An antibody Fv against the anti-sigma F factor antagonist

A methionine sits on a helix of our target, the anti-sigma F factor antagonist from Jeotgalibacillus, and both chains of our starting antibody fragment, VH and VL, lean against it. The structures and binding effects we discuss may be plausible, but all are computed, not measured.

The target sequence is: MACKVEAEIKGNILLLRMEGELDHHEVESIRSELTQLMDKNEIKHLVLNLSNLEFMDSSGLGLILGRYKSIQKAGGNVVLCSASPQVKRLFEMSGMFRILMVELSEERAFSRLGAVQ

The starting design is: VH: QVQLVQSGAEVKKPGASVKVSCKAFGYDFNFKPMHWVRQAPGQGLEWVGWIFPLSGLTNYAQKFQGRVTMTRDTSISTAYMELSRLRSDDTAVYYCARFSMRKSALDIWGQGTMVTVSS VL: DIQMTQSPSSVSASVGDRVTIACRASESKGNTLNWYQQRPGKAPQLLIYAISTLQSGVPSRFSGSGSGTDFTLTINSLQPEDFATYYCQQDDYYSSTFGGGTKLEIK

Numbering runs sequentially along each chain, not by an antibody scheme. Binder residues carry VH or VL, and the others belong to the target. Our methionine, M93, meets VH P33, VH W50, VH F52 and VL Y93. Elsewhere, target loops present the acidic E21 and D23. We compare each design with the running best, initially the start.

We begin with two VH edits, K to S at position 32 and R to D at position 102. This design is expected to be a far weaker binder. VH K32 only grazes S58, but VH R102, in CDR-H3, forms salt bridges with E21 and D23 and rests against F55. The variant has no reliable pose. Aspartate probably repels those acids, though the edits are not separated here.

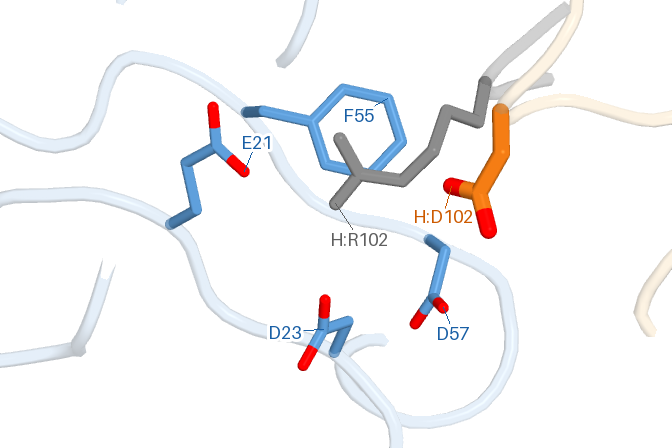
VH R to D at position 102, overlaid on the earlier pose, with the old side chain gray, the new one orange and target E21, D23, F55 and D57 blue. Throughout, dashed lines are the polar contacts of just the one model drawn; the text follows the consensus of the predictions, so the two can differ.

Next comes R to L at VH position 102 alone, which is expected to reduce affinity sharply. The complex cannot be modelled with confidence. Leucine could in principle cover F55 but cannot pair with E21 or D23, suggesting that the positive charge matters.

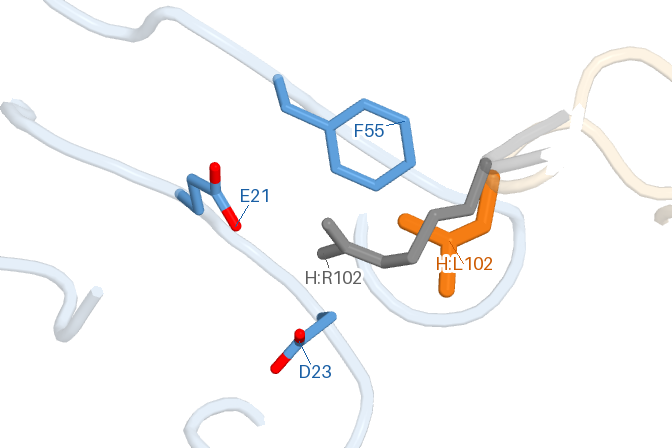
VH R to L at position 102, overlaid on the earlier pose beside target E21, D23 and F55.

In CDR-H2, we try L to R at VH position 54, and the result is expected to be a much weaker binder. The leucine lightly touches L65 and S94, while the arginine design finds no convincing placement. A long, charged side chain may be unwelcome beside the nonpolar L65.

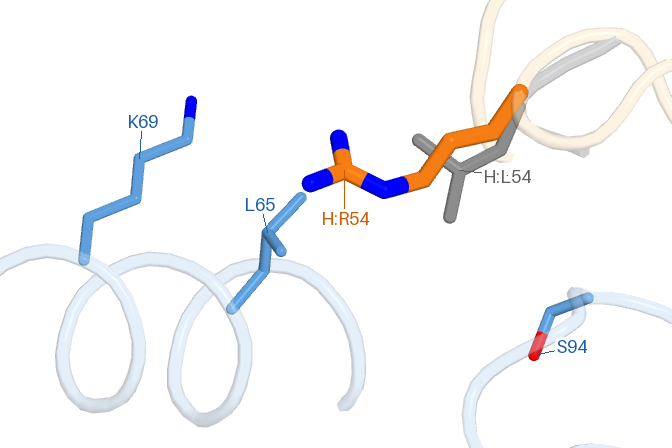
VH L to R at position 54, overlaid on the earlier pose near target L65, K69 and S94.

Next door, S to A at VH position 55 is expected to enhance affinity. Serine lies against S94, hydrogen bonds to the M93 backbone and uses its own backbone to bond with R98. Alanine merely brushes S94, G95 and R98, so the contacts do not explain the gain. This design becomes the running best.

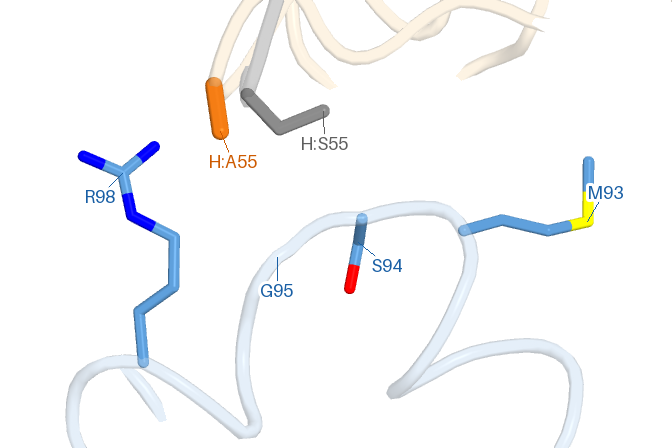
VH S to A at position 55, with target M93, S94, G95 and R98.

With F to H at VH position 52, the design is expected to be a far weaker binder. This CDR-H2 phenylalanine nestles among L61, L90, M93 and S94, and histidine leaves the pose uncertain. A smaller, more polar ring probably suits this largely hydrophobic patch poorly.

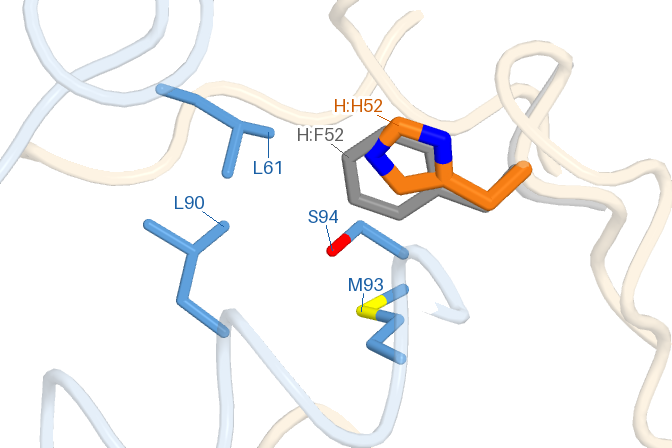
VH F to H at position 52, among target L61, L90, M93 and S94.

Back in CDR-H3, M to V at VH position 101 is expected to reduce affinity greatly. Methionine stretches across F55, D57, S58 and L90. With no dependable structure for valine, we can only infer that its short, branched side chain lacks the reach.

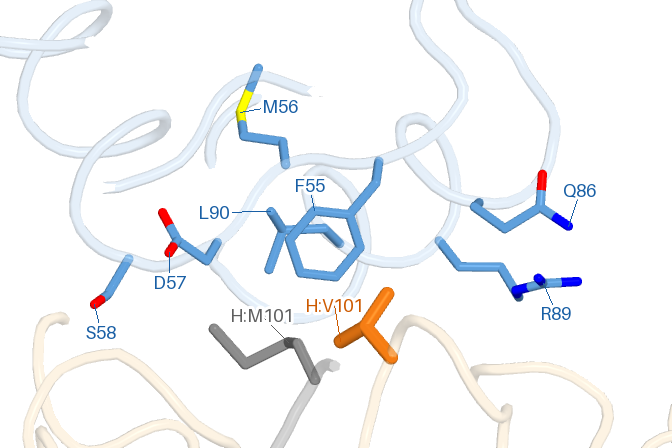
VH M to V at position 101, with target residues including F55, D57, S58 and L90.

Now we pair F to V at VH position 31 with Y to H at VL position 94. The combination is expected to be a much weaker binder. VH F31, in CDR-H1, covers S58, L61, G62 and L65, while VL Y94, in CDR-L3, lies along R89 and E92 and hydrogen bonds to the latter. No trustworthy pose emerges afterward. Both replacements are smaller and may lose contact, but we cannot assign the blame.

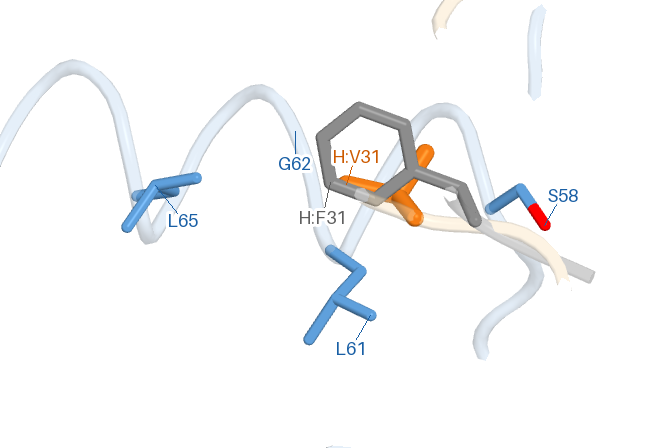
VH F to V at position 31, facing target S58, L61, G62 and L65.

The edit L to I at VH position 54 is expected to reduce affinity. In the running best, leucine contacts L65, and isoleucine keeps that contact and adds S94. The contacts offer no clear reason, although branching nearer the backbone may fit this loop less comfortably.

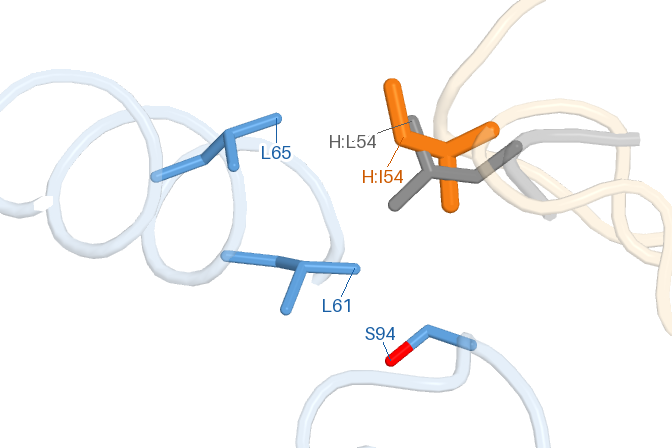
VH L to I at position 54, near target L61, L65 and S94.

A design with F to Y at VH position 52 is expected to be a weaker binder. Both rings meet L61, L90, M93 and S94, so the cost may lie in burying tyrosine's hydroxyl. As with histidine, added polarity seems unwelcome here.

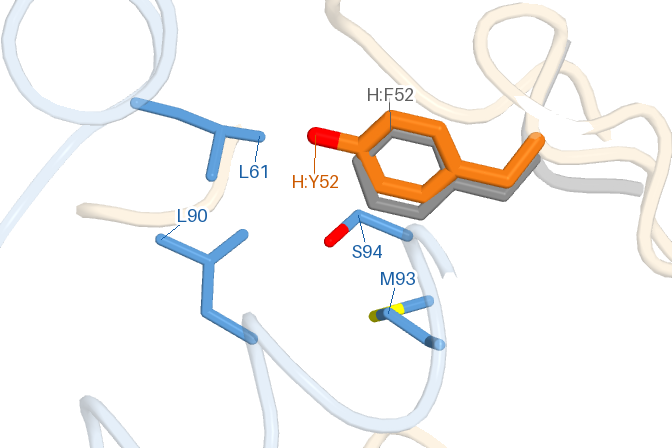
VH F to Y at position 52, among target L61, L90, M93 and S94.

Now we combine K to R at VH position 32 with Y to W at VL position 93. This design is expected to be a stronger binder. The lysine rests against S58, which arginine only skims. In CDR-L3, tryptophan gives up tyrosine's hydrogen bond to Q86 but still covers Q86, R89 and M93, and its larger ring also reaches L90. This comparison cannot divide the credit, and both edits join the running best.

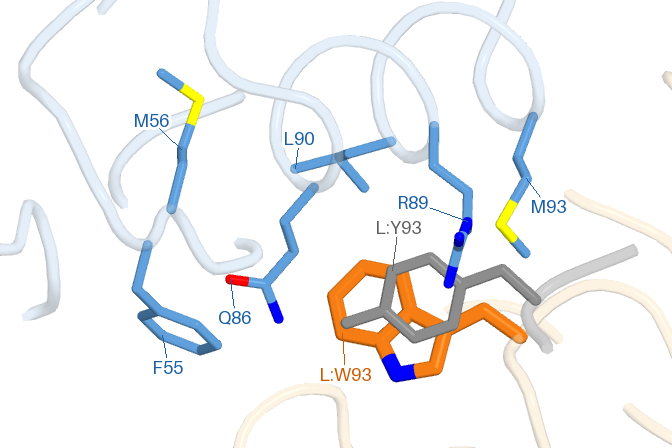
VL Y to W at position 93, with target residues including Q86, R89, L90 and M93.

In CDR-H1, P to V at VH position 33 is expected to reduce affinity severely. Proline sits directly against M93, and the valine design cannot be placed reliably. Since both are nonpolar, the likely loss is the shape of the ring or its restraint on the loop.

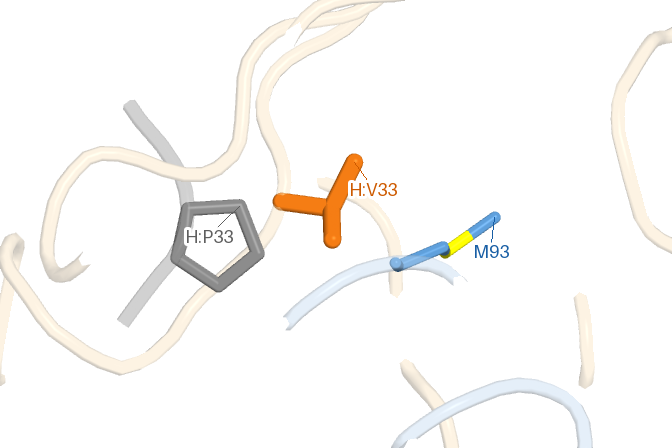
VH P to V at position 33, beside target M93.

Suppose we make the reverse edit, W to Y at VL position 93. Affinity is expected to stay about the same. The hydrogen bond to Q86 returns and the L90 contact goes, apparently an even trade. That points toward VH R32 as a contributor to the earlier gain, though its faint contact does not say why. The running best keeps tryptophan.

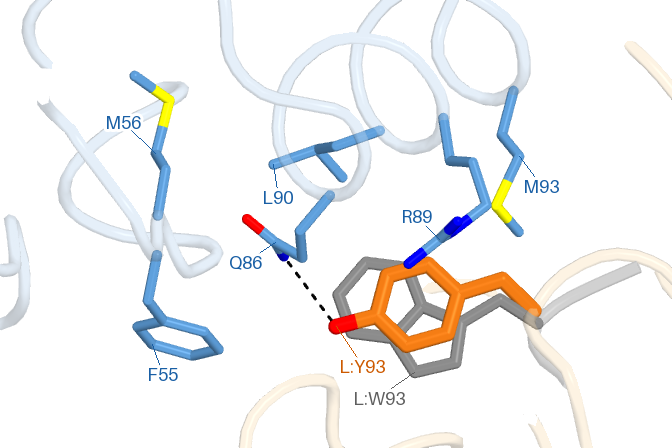
VL W to Y at position 93, with target residues including Q86, R89, L90 and M93.

Two VH edits together, M to H at position 101 and R to W at position 102, are expected to reduce affinity greatly. Beforehand, methionine touches F55, D57 and S58, and arginine pairs with E21 and D23. Afterward, the pose is unresolved. Losing the charge again is a plausible cause, and the rigid rings may also fit badly.

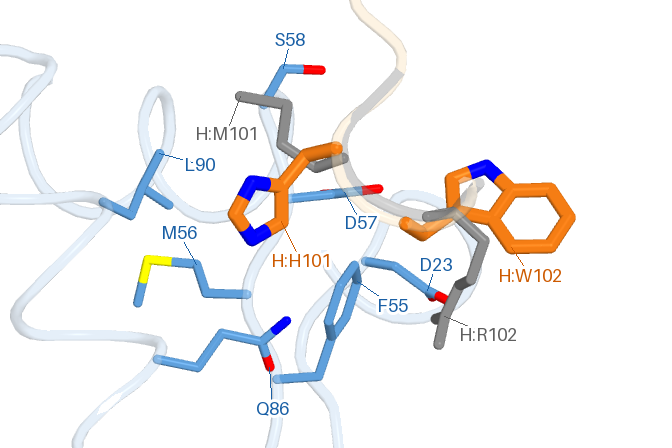
VH M to H at position 101 and R to W at position 102, overlaid on the earlier pose near target D23, F55, D57 and S58.

With F to L at VH position 31, the design is expected to be a stronger binder. Leucine retains S58 and L61 while giving up G62 and L65, so broader contact is not the explanation. It may settle against this helix more easily than a rigid ring, while reaching farther than the valine tried in an earlier pair. The edit is carried forward.

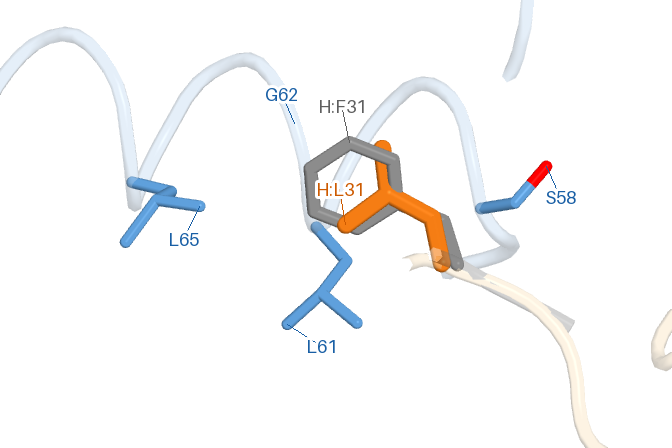
VH F to L at position 31, facing target S58, L61, G62 and L65.

The edit W to M at VL position 93 is expected to leave affinity essentially unchanged. The new side chain loses Q86 but keeps the target's R89, L90 and M93. Several sizeable side chains apparently serve here, and the running best stands.

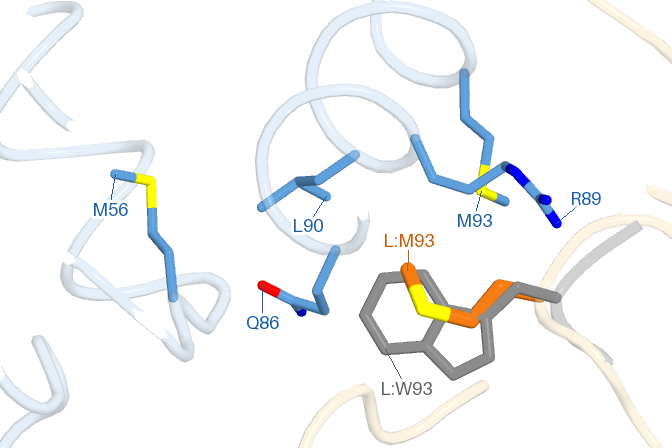
VL W to M at position 93, with target M56, Q86, R89, L90 and M93.

A design with A to E at VH position 55 is expected to be a far weaker binder. Alanine just reaches S94, G95 and R98, and glutamate yields no credible pose despite the nearby positive charge of R98. Alongside serine, this suggests a spot that prefers something small and nonpolar.

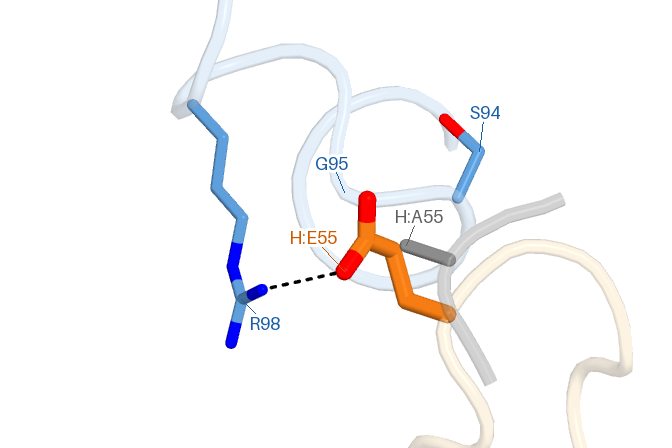
VH A to E at position 55, near target S94, G95 and R98.

The best design overall therefore carries F to L at position 31, K to R at position 32 and S to A at position 55 in VH, with Y to W at position 93 in VL. It is expected to be a far stronger binder than the start, and its interface is modelled with confidence.

Its sequence is: VH: QVQLVQSGAEVKKPGASVKVSCKAFGYDFNLRPMHWVRQAPGQGLEWVGWIFPLAGLTNYAQKFQGRVTMTRDTSISTAYMELSRLRSDDTAVYYCARFSMRKSALDIWGQGTMVTVSS VL: DIQMTQSPSSVSASVGDRVTIACRASESKGNTLNWYQQRPGKAPQLLIYAISTLQSGVPSRFSGSGSGTDFTLTINSLQPEDFATYYCQQDDWYSSTFGGGTKLEIK

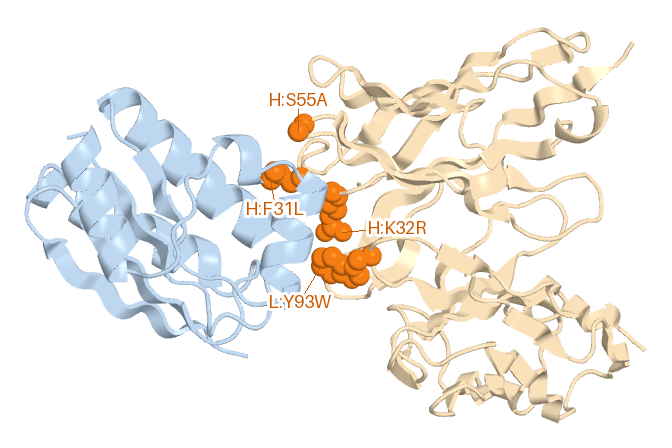
The whole final complex, with the target pale blue, the binder pale orange and side chains that differ from the start as orange spheres.

So what does this target want? The predictions favor nonpolar cover around M93, L61 and L90, with proline at VH 33 and phenylalanine at VH 52, alongside the unvaried VH W50. They favor a long, flexible methionine at VH 101 and an arginine at VH 102 facing E21 and D23. Leucine is preferred at VH 31 and VH 54, alanine at VH 55 and, more tentatively, arginine at VH 32, while VL 93 accepts tryptophan, tyrosine or methionine. They argue against removing the positive charge at VH 102, adding polarity at VH 52, putting arginine at VH 54 or glutamate at VH 55, and branching close to the backbone at VH 33, VH 54 or VH 101.